User: An arginine on a helix of the target, a stress-response A/B barrel domain-containing protein, meets acidic and aromatic side chains of a nanobody at once. What surrounds it in this pair?

Target: MSTASASSALFRHIVLFRVHDDVSHDRVEGAIERLRSLASLPGVVEWRVELSLDARKGRVIVEDATFVDQDSFERFRLDPRHVHAAEAMSHIADWWNGDYAA

Starting nanobody: EVKLVESGGGLVQPGGSLRLSCAASGGSSSIKLVGWYRQTPGKQRDLVADITSSGYADYGDSVKGRFTISRDNTKNTVYLQMNSLKPEDTAVYYCARPASRTSGTNPSDGFYWGQGTQVTVSS

The predicted pose of the binder on its target:
């Protein structure tokens, strides 16, 4: 039984994927498409995946997401569809997260 | 609105092969990523393979080298060729693709799913 919910802050999830130098353009485009497919998962409010225009330190895929709340983000992290996408990214990039309550 | 119909499942002996088909109708998706998932009783659905609109495929570890996903965009159909089948491949196989929206309306889990097709590999 859930209690009456309190207003929760939206949860922001930013990822910068630094693509390994030897990865082809076509693989980068495929990776972006796979990441974009996660937009429809429960709890996602906004979801954007773009190749950074600034490539001075290599190619960077930017994932810019907003979730309903932190609990929704945690459930998203464990979804098999996200887990698979993250594993695929681990073969072509290193990344850093910037997560915060908004 | 979008309808996904799987076919090609059945009973097969270990080492055998099956080819699954997923035909989409009733609309189009701008994303067009399509995946095959499978589910055994008591477990959640696991990704088997997916394929992007441009034809890039990825596979779950347990099926790499044995299964091949492909697509025919002119027929709006995605295929899963399953070779060297093992008893542990026994499952209901579903095709799925993401809904095209991110907010405002919510299908129950954000994907359109087919009805599923049973694959049974018996020794």
């Amino acid at each position: 039984m859930s209690t009456a919910s309190a207003s929760s802050a939206l949860f922001r999830h930013i990822v910068l994927f630094r693509v390994h130098d030897d990865v082809s353009h076509d693989r980068v485009e495929g990776a972006i498409e796979r990441l974009r497919s996660l937009a429809s998962l429960p709890g996602v409010v906004e979801w954007r995946v773009e190749l950074s225009l600034d490539a001075r330190k290599g190619r960077v895929i930017v994932e810019d997401a907003t979730f309903v709340d932190q609990d929704s983000f945690e459930r998203f992290r464990l979804d098999p569809r996200h887990v698979h996408a993250a594993e695929a990214m681990s073969h072509i990039a290193d990344w850093w997260n910037g997560d915060y309550a908004a | 609105e979008v309808k996904l119909v799987e076919s090609g499942g059945g009973l097969v002996q270990p080492g055998g092969s099956l080819r699954l088909s997923c035909a989409a109708s009733g609309g189009s998706s701008s994303i067009k990523l399509v995946g095959w998932y499978r589910q055994t009783p008591g477990k959640q659905r696991d990704l088997v393979a997916d394929i992007t609109s441009s034809g890039y495929a990825d596979y779950g570890d347990s099926v790499k080298g044995r299964f091949t996903i492909s697509r025919d965009n002119t027929k709006n159909t995605v295929y899963l060729q399953m070779n060297s089948l093992k008893p542990e491949d026994t499952a209901v196989y579903y095709c799925a693709r993401p809904a095209s929206r991110t907010s405002g309306t919510n299908p129950s889990d954000g994907f359109y799913w087919g009805q599923g097709t049973q694959v049974t590999v018996s020794s």

Expert: The complexes here are computed models, so structures and binding outcomes alike are predictions, not measurements. Numbering runs sequentially along each chain, without an antibody scheme. That arginine is target R81, and it meets binder Y37, D109 and F111. Elsewhere, the binder's CDR2 loop lies against the target helix carrying G30, E33 and R34, while CDR3 reaches the loop around target S40. Each variant is compared with the parent sequence, meaning the best binder so far.

User: Binder S53 in CDR2 hydrogen bonds to target E33 through both backbone and side chain. What does S53M do?

Expert: Predicted binding is reduced, and no reliable pose emerges. Methionine has no hydroxyl, so the likely cost is the side-chain hydrogen bond.

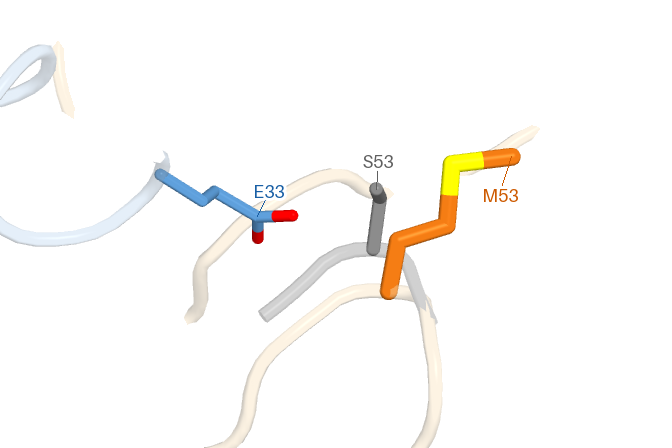
S53M is shown near target E33, with the old side chain gray, the new one orange and target residues blue. These views use one predicted model apiece and draw its polar contacts as dashes; only those that persist from model to model count as bonds in the text.

User: Binder R101 in CDR3 only grazes target A39 and S40. How does R101F fare?

Expert: It is predicted to destabilize the complex. The binder's placement becomes uncertain, and a hydrophobic ring may be ill suited to this edge of the interface.

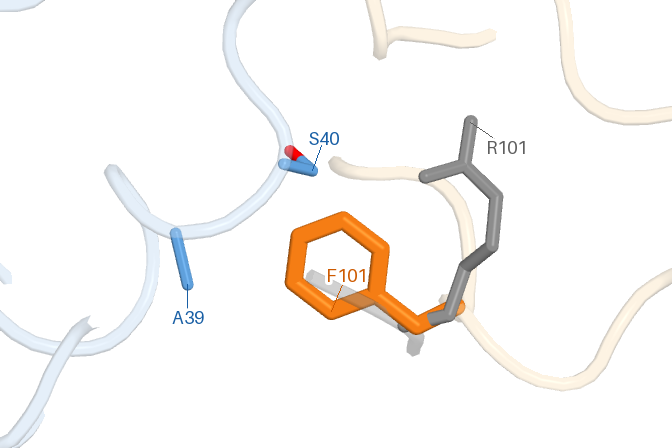
R101F appears beside target A39 and S40.

User: And R101I, replacing the same light contacts?

Expert: The predicted effect is negative, again without a dependable pose. That suggests the difficulty extends to hydrophobic side chains beyond rings.

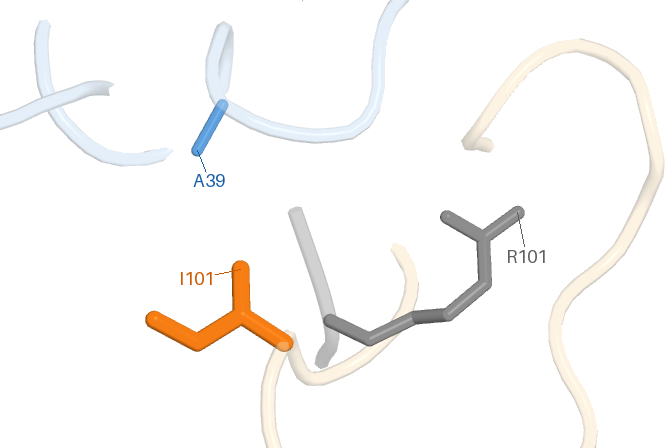
R101I is drawn with target A39.

User: What about R101S?

Expert: Predicted binding is essentially unchanged, and the parent sequence keeps arginine. Serine makes no lasting target contact, so phenylalanine and isoleucine probably suffer more from what they introduce than from the loss of arginine.

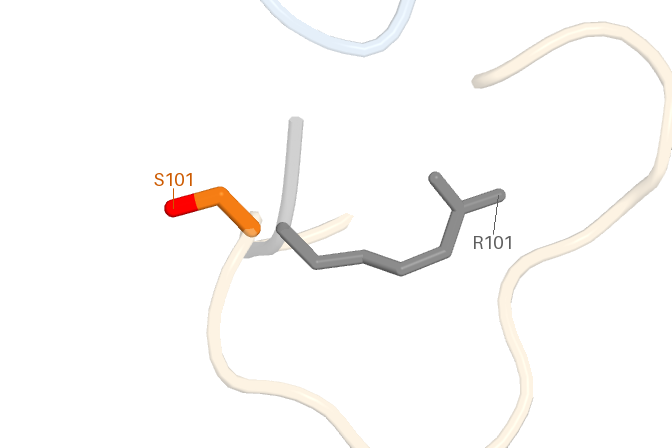
R101S is shown with no target residue close enough to draw.

User: Back at the serine bonded to target E33, what happens with S53D?

Expert: Predicted binding is weaker. There is no trustworthy pose to inspect, but repulsion between aspartate and the target's glutamate is a plausible cause.

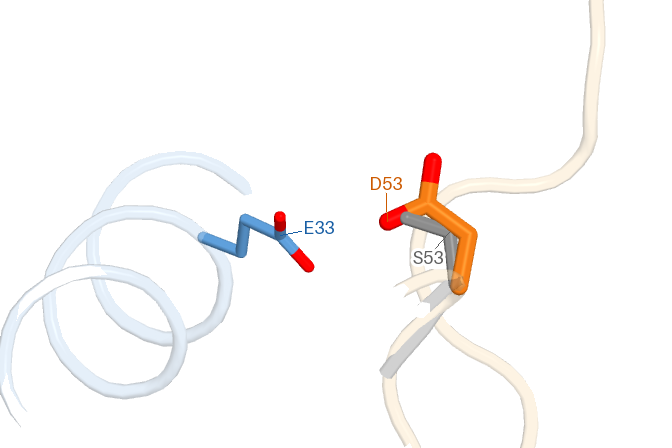
S53D appears with target E33.

User: Binder D109 in CDR3 forms a salt bridge with target R81. What follows from D109S?

Expert: The mutation is computed to be unfavorable, and the binding geometry is unresolved. Neutral serine cannot form that salt bridge, which probably accounts for the loss.

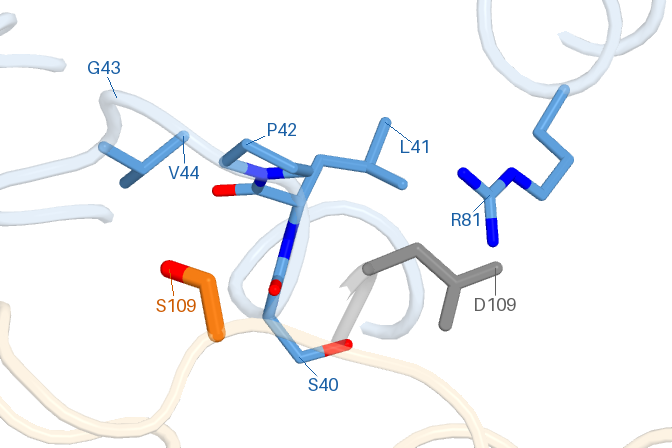
D109S is overlaid on the parent's pose near target S40, L41, P42 and R81.

User: Binder A99, also in CDR3, brushes target S40. How about A99Y?

Expert: Predicted binding is reduced. With no settled pose, one can only suggest that tyrosine is too large for the space beside the target loop.

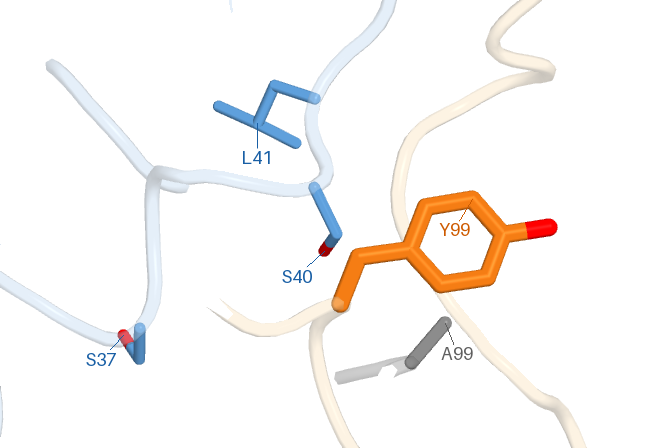
A99Y is laid onto the parent's pose beside target S37, S40 and L41.

User: Binder T52 in CDR2 rests against target G30 and E33. What does T52N give?

Expert: It has a negative predicted effect and leaves the pose in doubt. Glycine lets a neighbor come close to a helix, and compact, branched threonine may fit there better than a more polar amide.

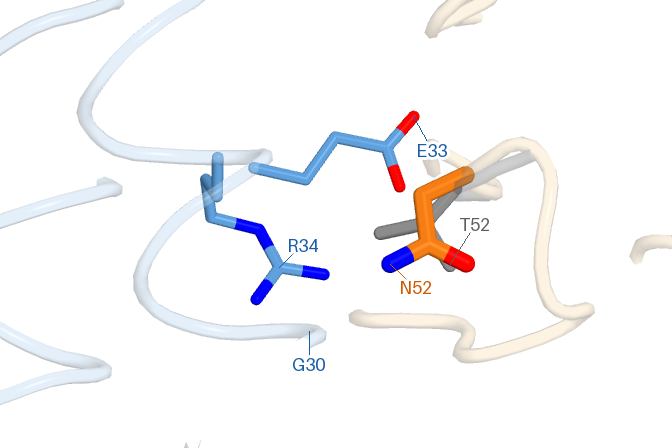
T52N is superimposed on the parent's pose with target G30, E33 and R34.

User: Binder Y56 in CDR2 lightly contacts target R27 and R34. What about Y56R?

Expert: This is predicted to destabilize the complex. No clear arrangement emerges, though a positive charge near those target arginines would plausibly be repelled.

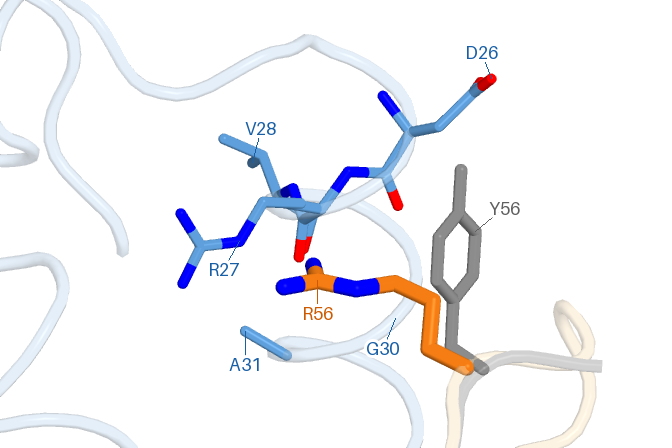
Y56R is placed on the parent's pose near target D26, R27 and G30.

User: Binder T102 in CDR3 has no consistent target contact. Does T102V matter?

Expert: Predicted binding is weaker, and the binder cannot be placed reliably. Valine only swaps a hydroxyl for a methyl group, and the contacts do not explain the result.

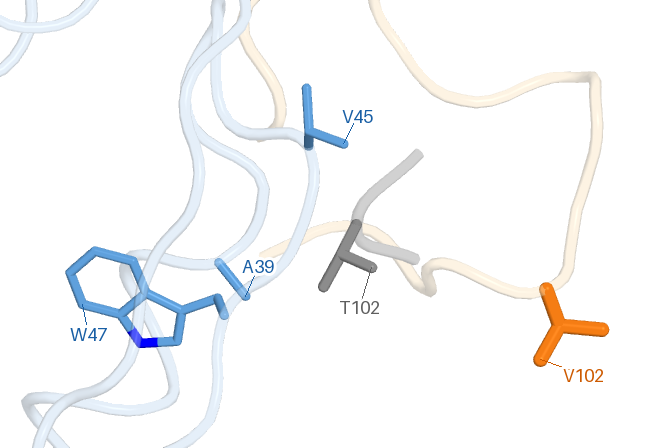
T102V is overlaid on the parent's pose with target A39, V45 and W47.

User: Binder S108 in CDR3 just reaches target P42. How does S108L compare?

Expert: It is computed to be unfavorable, with no well-defined pose. Perhaps this part of the binder's loop needs a small residue to keep its shape.

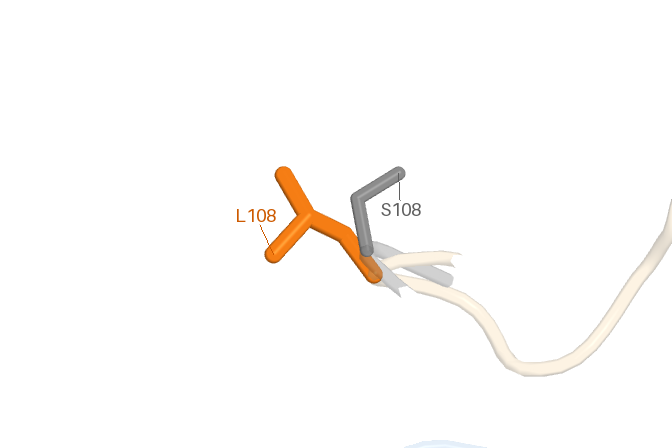
S108L is laid onto the parent's pose, with no target residue near enough to draw.

User: What if the serine that hydrogen bonds to target E33 becomes tyrosine, S53Y?

Expert: Predicted binding is reduced, and the pose is uncertain. Tyrosine has a hydroxyl, but probably holds it too far from the backbone to reproduce serine's bond.

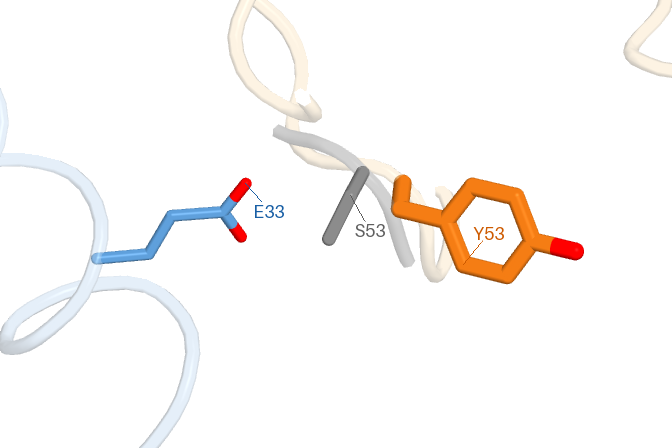
S53Y is drawn beside target E33.

User: Binder K32 in CDR1 makes glancing contact with target E33. What does K32Y do?

Expert: Predicted binding is improved, and K32Y enters the parent sequence. Tyrosine also only grazes target E33, but binder L33 now lies against target R34, while binder I31 loses its contact with target S37. The benefit may be indirect, through the way CDR1 settles on the helix.

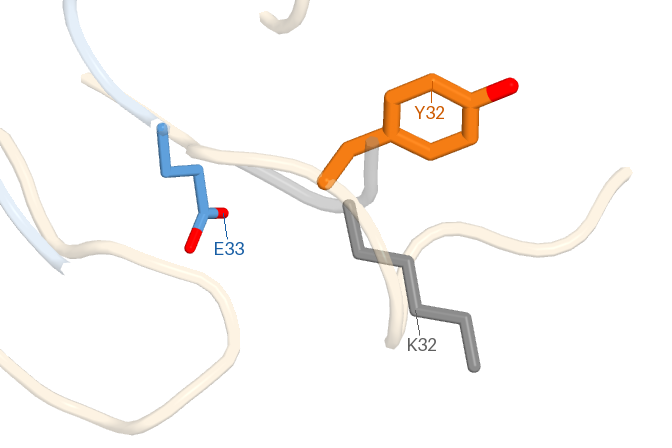
K32Y is shown near target E33.

User: In this parent sequence, binder D109 holds target R81 by a salt bridge and a backbone hydrogen bond. What about D109E?

Expert: The predicted effect is negative. Glutamate leaves target R81 and rests on target P42. Binder S100, S103 and G104 gain contacts with target S40, R48 and W47, respectively, but binder R101 loses its packing against target A39, and binder G110 its hydrogen bond to target S40. Taken with D109S, this suggests that both charge and length matter.

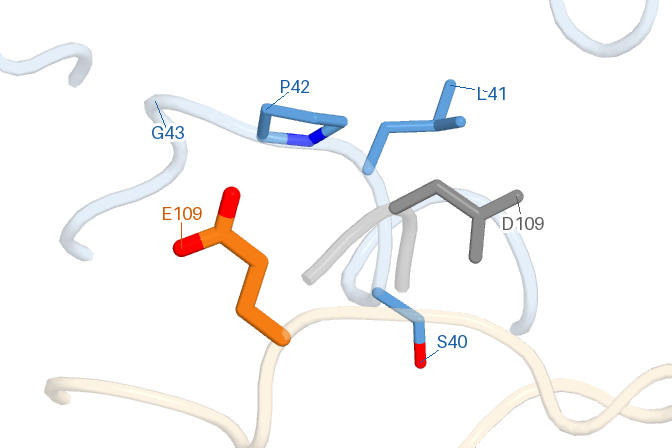
D109E appears near target S40, L41, P42 and G43, with the old binder laid onto the new pose.

User: Binder I31 in CDR1 now only skims target E33. How does I31S fare?

Expert: Predicted binding is stronger, so the parent sequence now carries I31S+K32Y. Serine touches target E33 just as lightly, and the contacts offer no explanation. A polar residue may simply suit a position with little to bury.

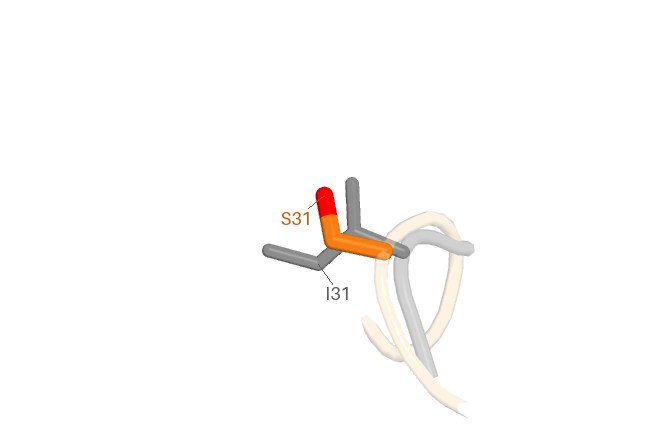
I31S is shown with no target residue in drawing range.

User: Returning to the serine at the fringe of target P42, what does S108R give?

Expert: Predicted binding is much weaker, and no credible pose is found. Leucine and arginine differ in chemistry but both add bulk, so size is the likelier problem, although serine's slight contact does not explain so large a drop.

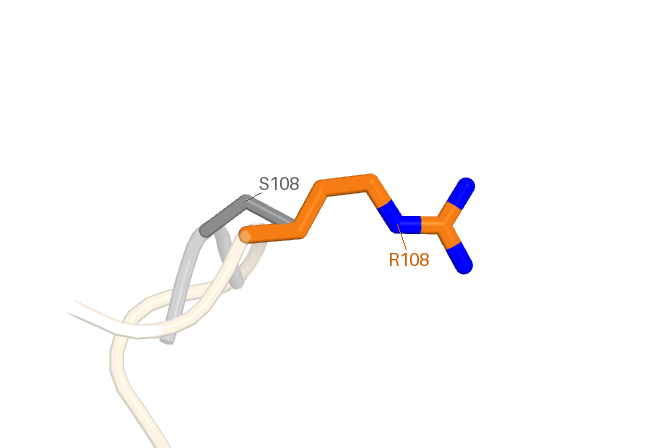
S108R appears without any target residue close enough to show.

User: Binder F111 in CDR3 sits against target L41 and R81. What happens with F111E?

Expert: It is predicted to destabilize the complex. Glutamate forms a hydrogen bond to target S40 and a salt bridge with target R81, but the pose shifts. Other contacts appear, including a hydrogen bond from binder Y37 to target R81, while binder T52 parts from target E33 and binder R101 from target A39. The new polar contacts apparently cannot make up for the ring's packing.

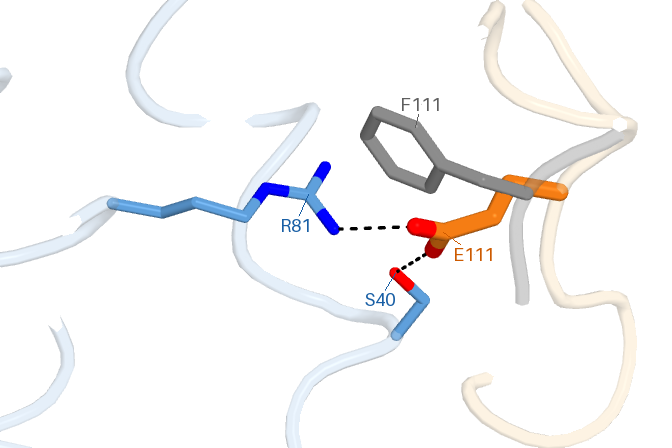
F111E is drawn with target S40 and R81, the old binder overlaid on the new pose.

User: And F111W, replacing that same phenylalanine?

Expert: This mutation is computed to be favorable and joins the parent sequence. Tryptophan lies against target S37 and R81 and hydrogen bonds to the backbone of that serine. It probably helps by keeping an aromatic face beside the arginine while adding a ring NH that phenylalanine lacks.

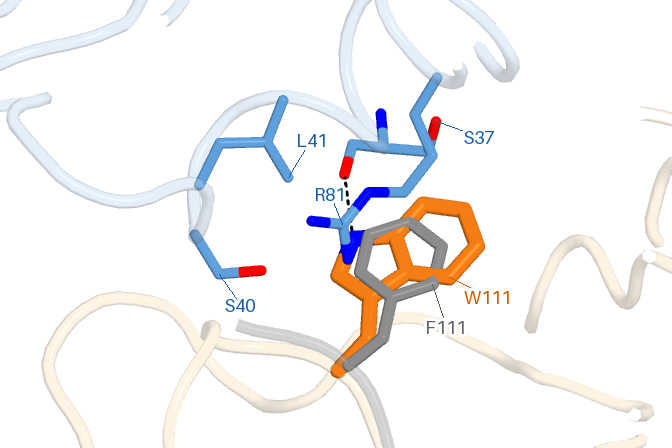
F111W is shown among target S37, S40, L41 and R81.

User: Binder S53 still bonds to target E33 through backbone and side chain. What does S53H do?

Expert: Predicted binding is about the same, so serine stays. Histidine preserves those hydrogen bonds and also leans on target E33, while binder R101 gains a hydrogen bond to the backbone of target V44. A well-placed donor therefore seems to matter more here than small size.

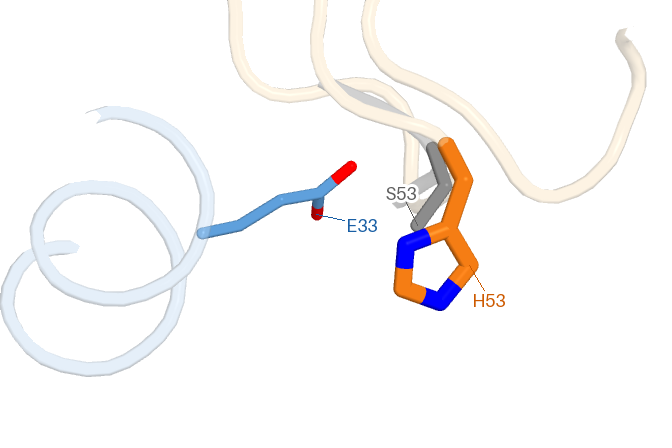
S53H appears next to target E33.

User: Which sequence ranks highest overall?

Expert: The one carrying I31S+K32Y+F111W: EVKLVESGGGLVQPGGSLRLSCAASGGSSSSYLVGWYRQTPGKQRDLVADITSSGYADYGDSVKGRFTISRDNTKNTVYLQMNSLKPEDTAVYYCARPASRTSGTNPSDGWYWGQGTQVTVSS

Its predicted binding is much stronger than that of the starting nanobody, with moderate confidence in the modeled interface.

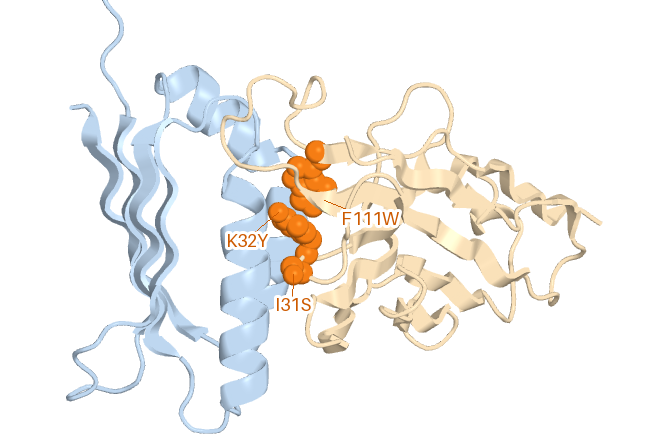
The whole final complex shows the target in pale blue, the binder in pale orange and the side chains that differ from the start as orange spheres.

User: What does this target want from a binder?

Expert: Around target R81, the predictions favor aspartate at binder position 109 for the salt bridge and an aromatic residue at 111, preferably tryptophan, which also bonds to the backbone of target S37. Along the helix bearing target G30 and E33, they favor threonine at binder position 52 and a suitable hydrogen bond donor, serine or histidine, at 53. Serine at binder position 31 and tyrosine at 32 are preferred despite little direct contact.

The modeled interface also pairs binder D50 with target R34 and binder Y56 with target R27. Binder framework residues Y37, Q44 and L47 rest on target R81, P80 and H84, respectively, though no variant tests these framework positions or binder D50.

On the binder, the predictions argue against an acid, methionine or tyrosine at 53, arginine at 56, bulk at 99 or 108, and hydrophobic replacements at 101 or 102. They also disfavor lengthening or neutralizing the acid at 109, and trading the ring at 111 for a salt bridge.